# Fitting a minibinder to a Paenibacillus kinase

The site on this Paenibacillus serine/threonine protein kinase posed a mixed chemical problem. Lysines and arginines lay among aromatic and aliphatic side chains, so a binder had to accommodate positive charge and greasy surface side by side.

The target sequence: MDIQELLKGASLIGKGKQGRVYKLASDRCIKIYSDELHAQMEYKSYCLAESSSVIPKLYEAGPNYLIMELVQGASLDHYLKRKGTITRADTERIIFIIHEMMRLGFTRIDAALFHIFIEEDQPSGKVIDLVHAYTKKYRIPLVMFKGLSNYHVLNQFLTHVKALDLELYQMWCSYLMARSERYGKLQVFDE

The starting 65-residue minibinder: MSVEEALKLAKKIVKALKELAKEGLIPSPDEDPEIDNPFQQLRDAFIWKYGDSEAYEEFDDIMDD

Predicted structure:
Amino acid sequence: MDIQELLKGASLIGKGKQGRVYKLASDRCIKIYSDELHAQMEYKSYCLAESSSVIPKLYEAGPNYLIMELVQGASLDHYLKRKGTITRADTERIIFIIHEMMRLGFTRIDAALFHIFIEEDQPSGKVIDLVHAYTKKYRIPLVMFKGLSNYHVLNQFLTHVKALDLELYQMWCSYLMARSERYGKLQVFDE
Amino acid sequence: MSVEEALKLAKKIVKALKELAKEGLIPSPDEDPEIDNPFQQLRDAFIWKYGDSEAYEEFDDIMDD
Repeated sequence: MDIQELLKGASLIGKGKQGRVYKLASDRCIKIYSDELHAQMEYKSYCLAESSSVIPKLYEAGPNYLIMELVQGASLDHYLKRKGTITRADTERIIFIIHEMMRLGFTRIDAALFHIFIEEDQPSGKVIDLVHAYTKKYRIPLVMFKGLSNYHVLNQFLTHVKALDLELYQMWCSYLMARSERYGKLQVFDE
Repeated sequence: MSVEEALKLAKKIVKALKELAKEGLIPSPDEDPEIDNPFQQLRDAFIWKYGDSEAYEEFDDIMDD
């Protein structure tokens, strides 16, 4: 694959410590990694994961790049900034992503809001950035909770989770309450 | 304290915790403890302080070293 040829006319749509993401077409992007190990790790994550509606399609892998589906819709952080609230339907989509991560055997059950994508007319959302999906053990989606707390919707979200999936709610709140009592500074429910 | 200063301190702390884990004095970072794992406690504190920024990703890299 000639990466330089693919990048002609491609617009940069993401940049970070891991590397750069370029739009190749309306439904395709290329992620070019600063570290080949991260490319290999994310490729292995796609290989370990079964097919799922919450995971982008992977089209090609090279030593320092992946070509994958360009996920449509708004990232959750932009969605919440625009909407100002989180609905039961939004919560159903997030819970489905969480359960699919569990079913796929991810050891990292977490994602930042800018890596979660939902659309009003889609039955399920998607999650991106699988570099550490199987290499880190984060059973509780604490980064996601922090993001939701920053948008002042964490309590609303957890209320919906309680109604939709009591067992998941109890597991998450047990963890959050234990941490809050121990440190005195983890203020998850006081918003 | 600046984010840069906090990350430098976290790196020193994680290094020391890994040495203690090698000696069997504390659980290893790969164990799934509920509450008393010092690695998880440090991670939770960083997430609640800095997890809405790129600093969380830098902290994750420190844990991998």

All structures and binding effects described here were inferred by computation, and none was measured. At each step, a script made substitutions in the current lead, the best design up to that point.

## The second helix and its neighbours

Step 1, I47→D in the binder's second helix, was predicted to diminish binding. Isoleucine had rested against target L142, V143 and K146. Aspartate kept only V143 and came close to the target's negative D110, so lost packing and charge repulsion probably both counted.

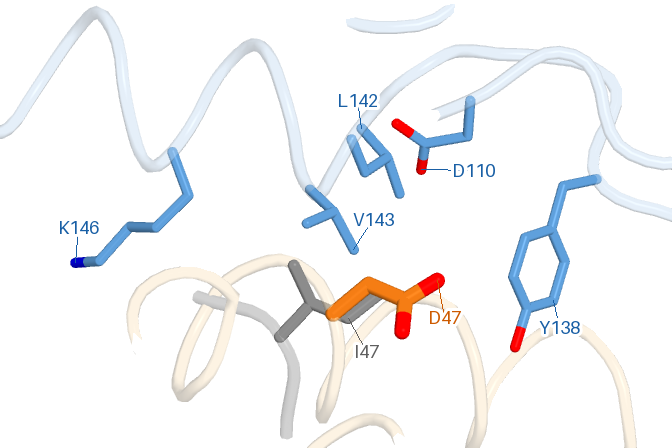
I47→D near target D110, L142, V143 and K146, with the old side chain gray, the new one orange and target residues blue. Each close-up shows one of several predicted models, with close polar atoms joined by dashes; the description keeps to bonds found in a majority of the models.

Step 2, D32→N in the loop before that helix, left predicted binding about the same and was not kept. Aspartate had only grazed target R139, and asparagine found no lasting partner, so little seemed to be at stake.

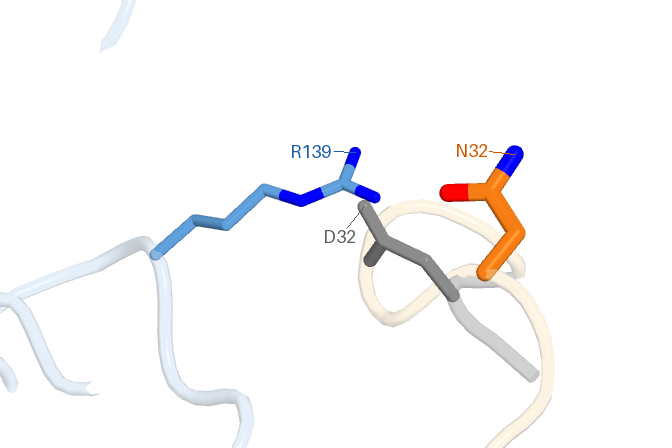
D32→N beside target R139.

Step 3 placed Q41→I + A45→E in the second helix, and the result was expected to be a stronger binder. Glutamine had touched target Y183, whereas isoleucine reached R182 as well. Glutamate also settled against Y183, where alanine had lacked a regular contact. Fuller coverage of this patch may have helped, though the substitutions were not separated. Both entered the current lead.

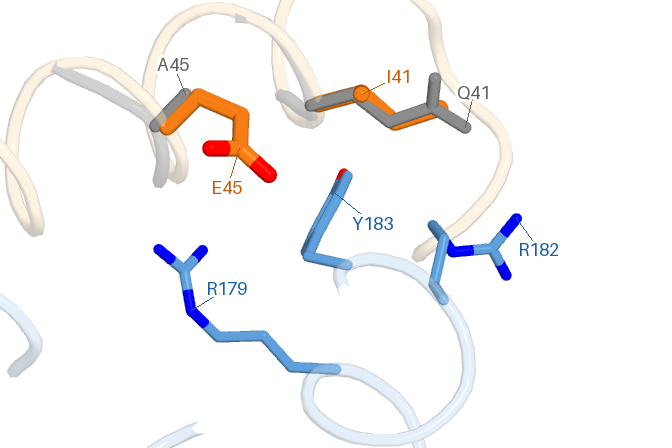
Q41→I + A45→E with target R179, R182 and Y183.

In step 4, D30→N + D44→A + E58→D was predicted to boost binding. In the binder's loop, N30 turned a glancing contact with target K137 into packing and a hydrogen bond to its backbone. In the third helix, D58 added a salt bridge to the existing contact with target K17. In the second, A44 still touched target R179 but gave up the salt bridge to it, a hydrogen bond to Y175 and contact with L142. All three substitutions were carried forward.

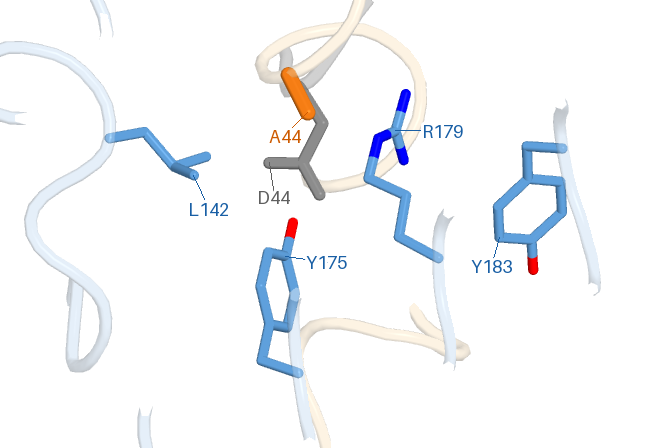
D44→A among target L142, Y175, R179 and Y183.

## Around the end of the second helix

Step 5, S53→D in the loop after the second helix, gave what was expected to be a stronger binder, which became the current lead. Serine had merely brushed target F114 and aspartate had no consistent partner, so the contacts did not explain the gain.

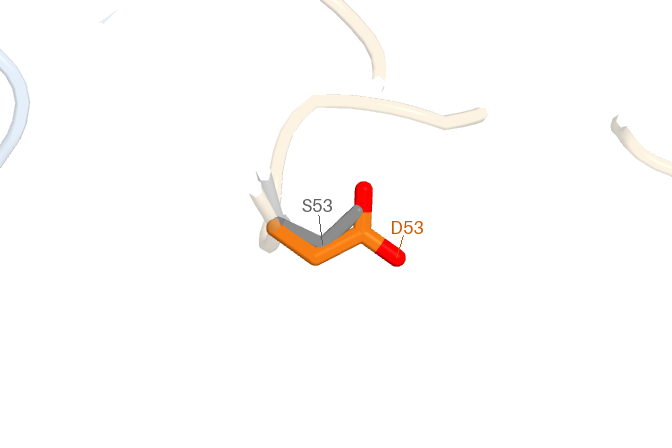
S53→D, with no target residue near enough to draw.

E45→V, the second-helix substitution of step 6, was predicted to diminish binding. In the current lead, glutamate lay along target Q187, V188 and F189, hydrogen bonding to the backbone of the last two. Valine only skimmed target R179, probably lacking the reach and the hydrogen-bond acceptors to hold the target's tail.

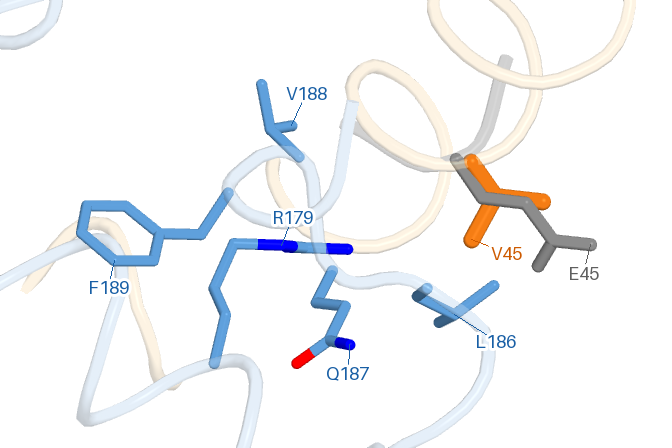
E45→V with target R179, Q187, V188 and F189.

Step 7, K49→H a turn further along, made no appreciable difference to predicted binding, and the current lead stood. Histidine lost lysine's hydrogen bonds to target Q187 and the F189 backbone, along with its packing against F189. Those contacts were apparently dispensable.

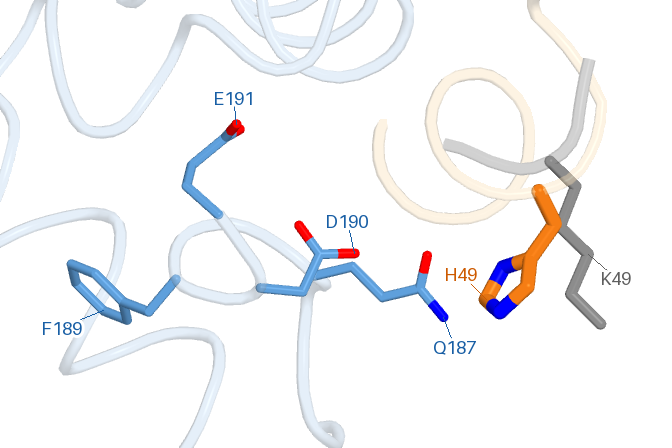
K49→H near target Q187, F189, D190 and E191.

## The surfaces around target Y138 and Y183

Step 8 combined A6→L + I35→Q + D60→Y, yielding what was expected to be a far weaker binder. In the first helix, leucine lost alanine's contact with target F189. In the loop, glutamine lost isoleucine's seat among target Y175, A178, R179, R182 and Y183. In the third helix, tyrosine traded hydrogen bonds with target K136 and Y138 for contact with R108. The whole binder shifted, and no single substitution could be blamed.

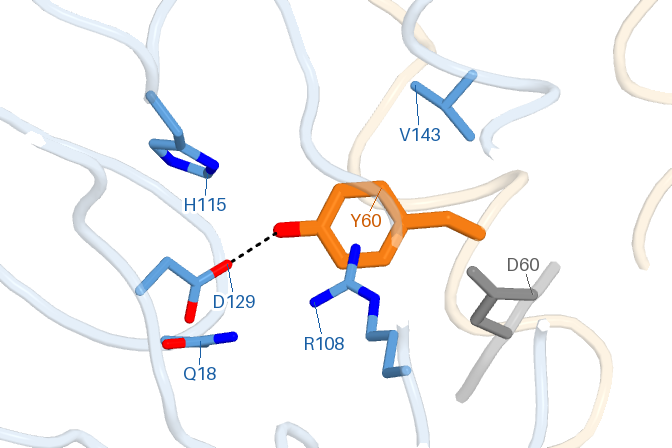
D60→Y near target Q18, R108 and H115, with the old binder superimposed on the new pose.

Step 9, D36→S + R43→A, was predicted to diminish binding sharply. Serine in the loop lost aspartate's salt bridge to target R182. Alanine in the second helix still touched target Y138, but without arginine's hydrogen bond. The binder moved, perhaps because these polar links had together helped to position it.

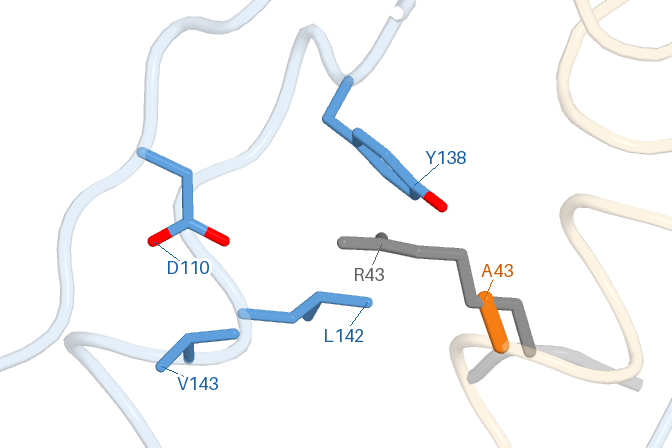
R43→A with target D110, Y138, L142 and V143.

With E34→M + I41→M in step 10, the design was expected to be a much weaker binder. The loop glutamate had lain against target Y138 and R139 and hydrogen bonded to the backbone of R139 and I140; methionine did neither. Binder position 41 switched from target Y183 to R182, while binder I35 lost hold of both, suggesting that the disturbance had spread.

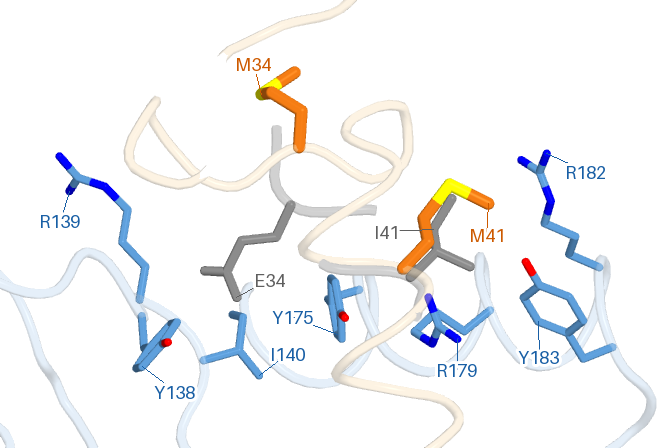
E34→M + I41→M with target Y138, R139, I140, R182 and Y183.

Step 11, E45→D, was predicted to diminish binding. Aspartate preserved the charge but lost glutamate's contacts with target Q187, V188 and F189, and scarcely reached Y183. Taken with the valine result, this suggested that length mattered here.

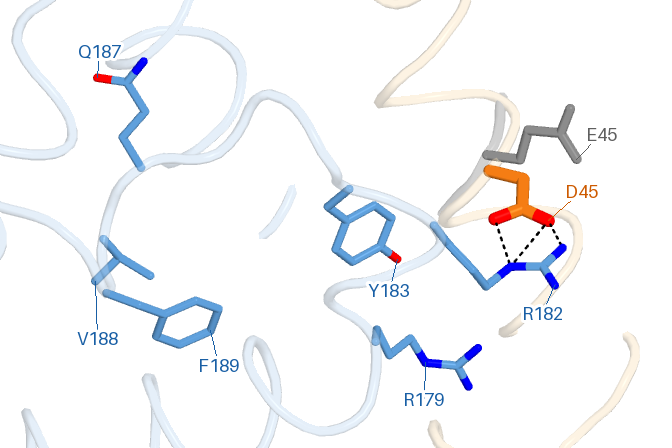
E45→D near target Y183, Q187, V188 and F189.

A weaker binder was expected from step 12, E34→G + K49→E. Glycine gave up glutamate's hold on the target loop from Y138 to I140, and binder position 49 lost target Q187 and F189. The earlier tolerance of histidine at 49 pointed toward position 34 as the cause, although the charge reversal could also have contributed.

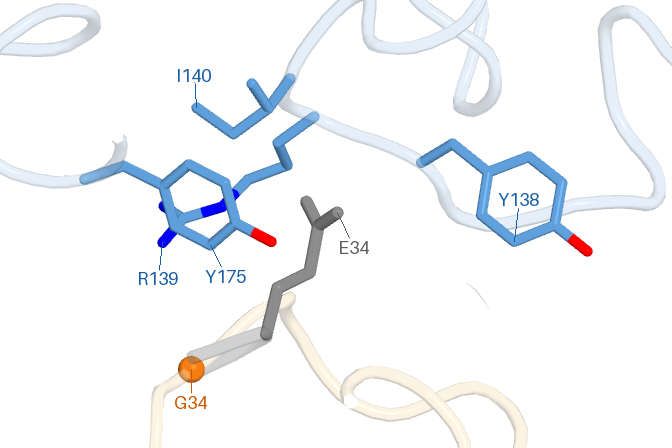
E34→G beside target Y138, R139, I140 and Y175.

Step 13, A44→D, restored a starting residue and was predicted to diminish binding. Where alanine had simply leaned on target R179, aspartate recovered the salt bridge, the Y175 hydrogen bond and the L142 contact. However, binder I35 lost target Y183, and binder Q40 lost target Y138. This isolated comparison favored alanine, possibly because a small side chain let its neighbours sit better.

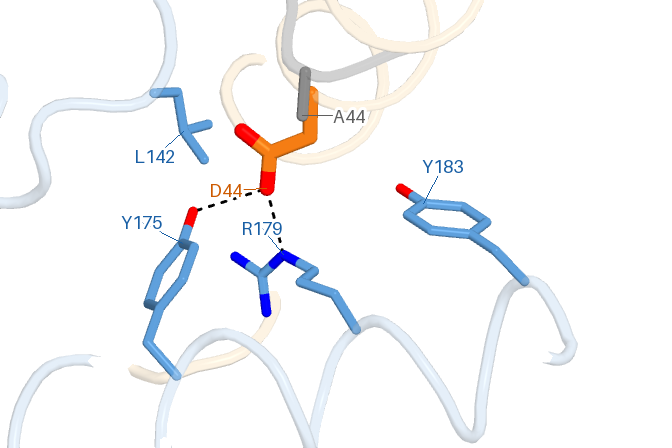
A44→D among target L142, Y175, R179 and Y183.

Step 14 made I41→M alone, and that design was expected to be a weaker binder. Methionine kept the contact with target Y183, but binder I35 lost its packing against target A178 and R182 and its backbone hydrogen bond to Y183. As in step 10, the longer side chain seemed to unsettle the adjacent loop.

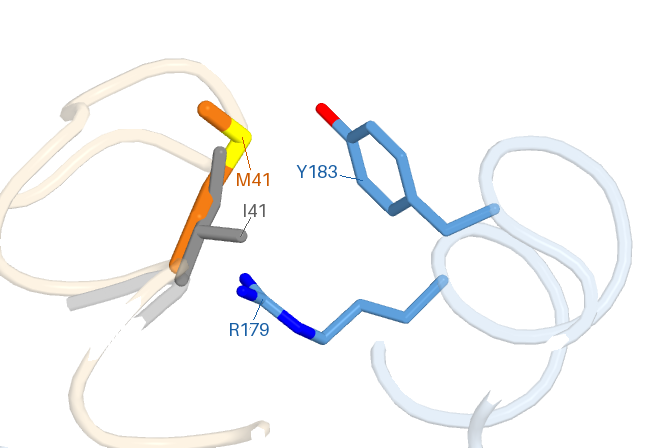
I41→M with target R179 and Y183.

## The third helix and the loop leading into it

In step 15, E34→Q + R43→V + Y56→W was predicted to diminish binding greatly. Binder E34 and R43 had engaged the target loop around Y138, while Y56 in the third helix had touched target A112 and V143. The variant could not be placed reliably on the target, so its contacts offered no explanation.

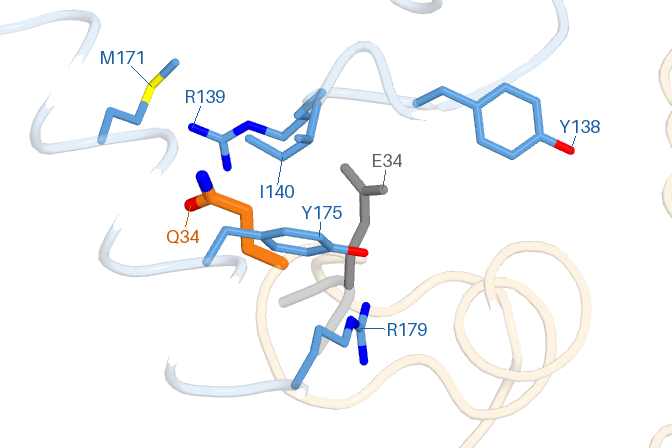
E34→Q with target Y138, R139 and I140.

Step 16, Y56→P, was predicted to boost binding and was kept. Proline retained target V143 but not A112. Elsewhere, binder K49 formed a salt bridge with target D190, and binder Y50 hydrogen bonded to the target's F189 backbone. Binder E57 left the like-charged target D129 and bonded to Q18, although binder W48 lost a backbone hydrogen bond to target K146. Proline often suits the first turn of a helix, and it may have repositioned these neighbours.

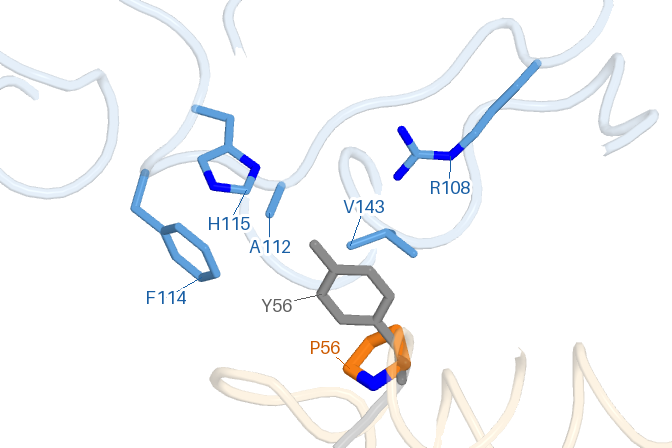
Y56→P near target A112, F114 and V143.

After step 17, G51→D in the connecting loop, a far weaker binder was expected. Glycine had hardly met target K146, and aspartate formed a salt bridge with it. But binder D52 lost its own bridge to that lysine and its hydrogen bond to target N150. The new acid probably displaced its neighbour, and the turn may also have needed glycine's flexibility.

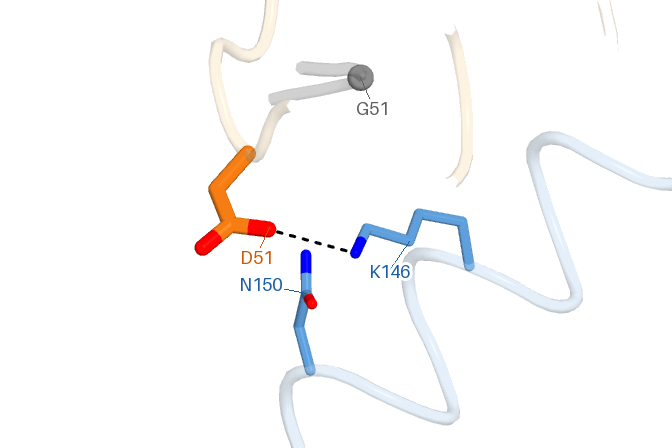
G51→D near target K146 and N150, with the old binder superimposed on the new pose.

## The whole interface

The best design came from step 16 and carried D30→N + Q41→I + D44→A + A45→E + S53→D + Y56→P + E58→D. It was expected to be a far stronger binder than the starting design, and its interface was modelled with confidence.

Its sequence: MSVEEALKLAKKIVKALKELAKEGLIPSPNEDPEIDNPFQILRAEFIWKYGDDEAPEDFDDIMDD

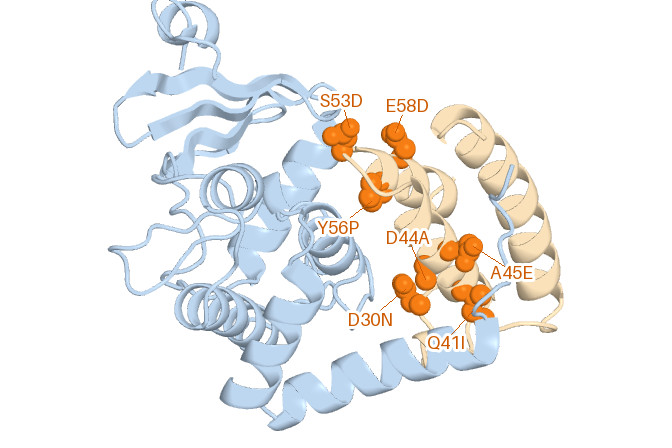
The final complex, with the target pale blue, the binder pale orange and side chains that differ from the start as orange spheres.

The predictions favored a hydrophobic centre, with binder I47 against target L142 and V143, and binder I35 and I41 against target Y183. They preferred a small alanine at binder position 44, a long glutamate at 45, aspartate at 53 and proline at 56. Around the centre, binder D36, D52 and D58 met target R182, K146 and K17, while binder E34, R43 and D60 held the target loop around Y138. Support for those peripheral residues, and for I35, came only from combined or neighbouring substitutions.

The predictions disfavored aspartate at binder positions 44, 47 and 51, shorter side chains at 45, and methionine at 41. Even on this lysine- and arginine-rich surface, they did not reward a new salt bridge at 44 or 51, where it came at the expense of contacts already in place.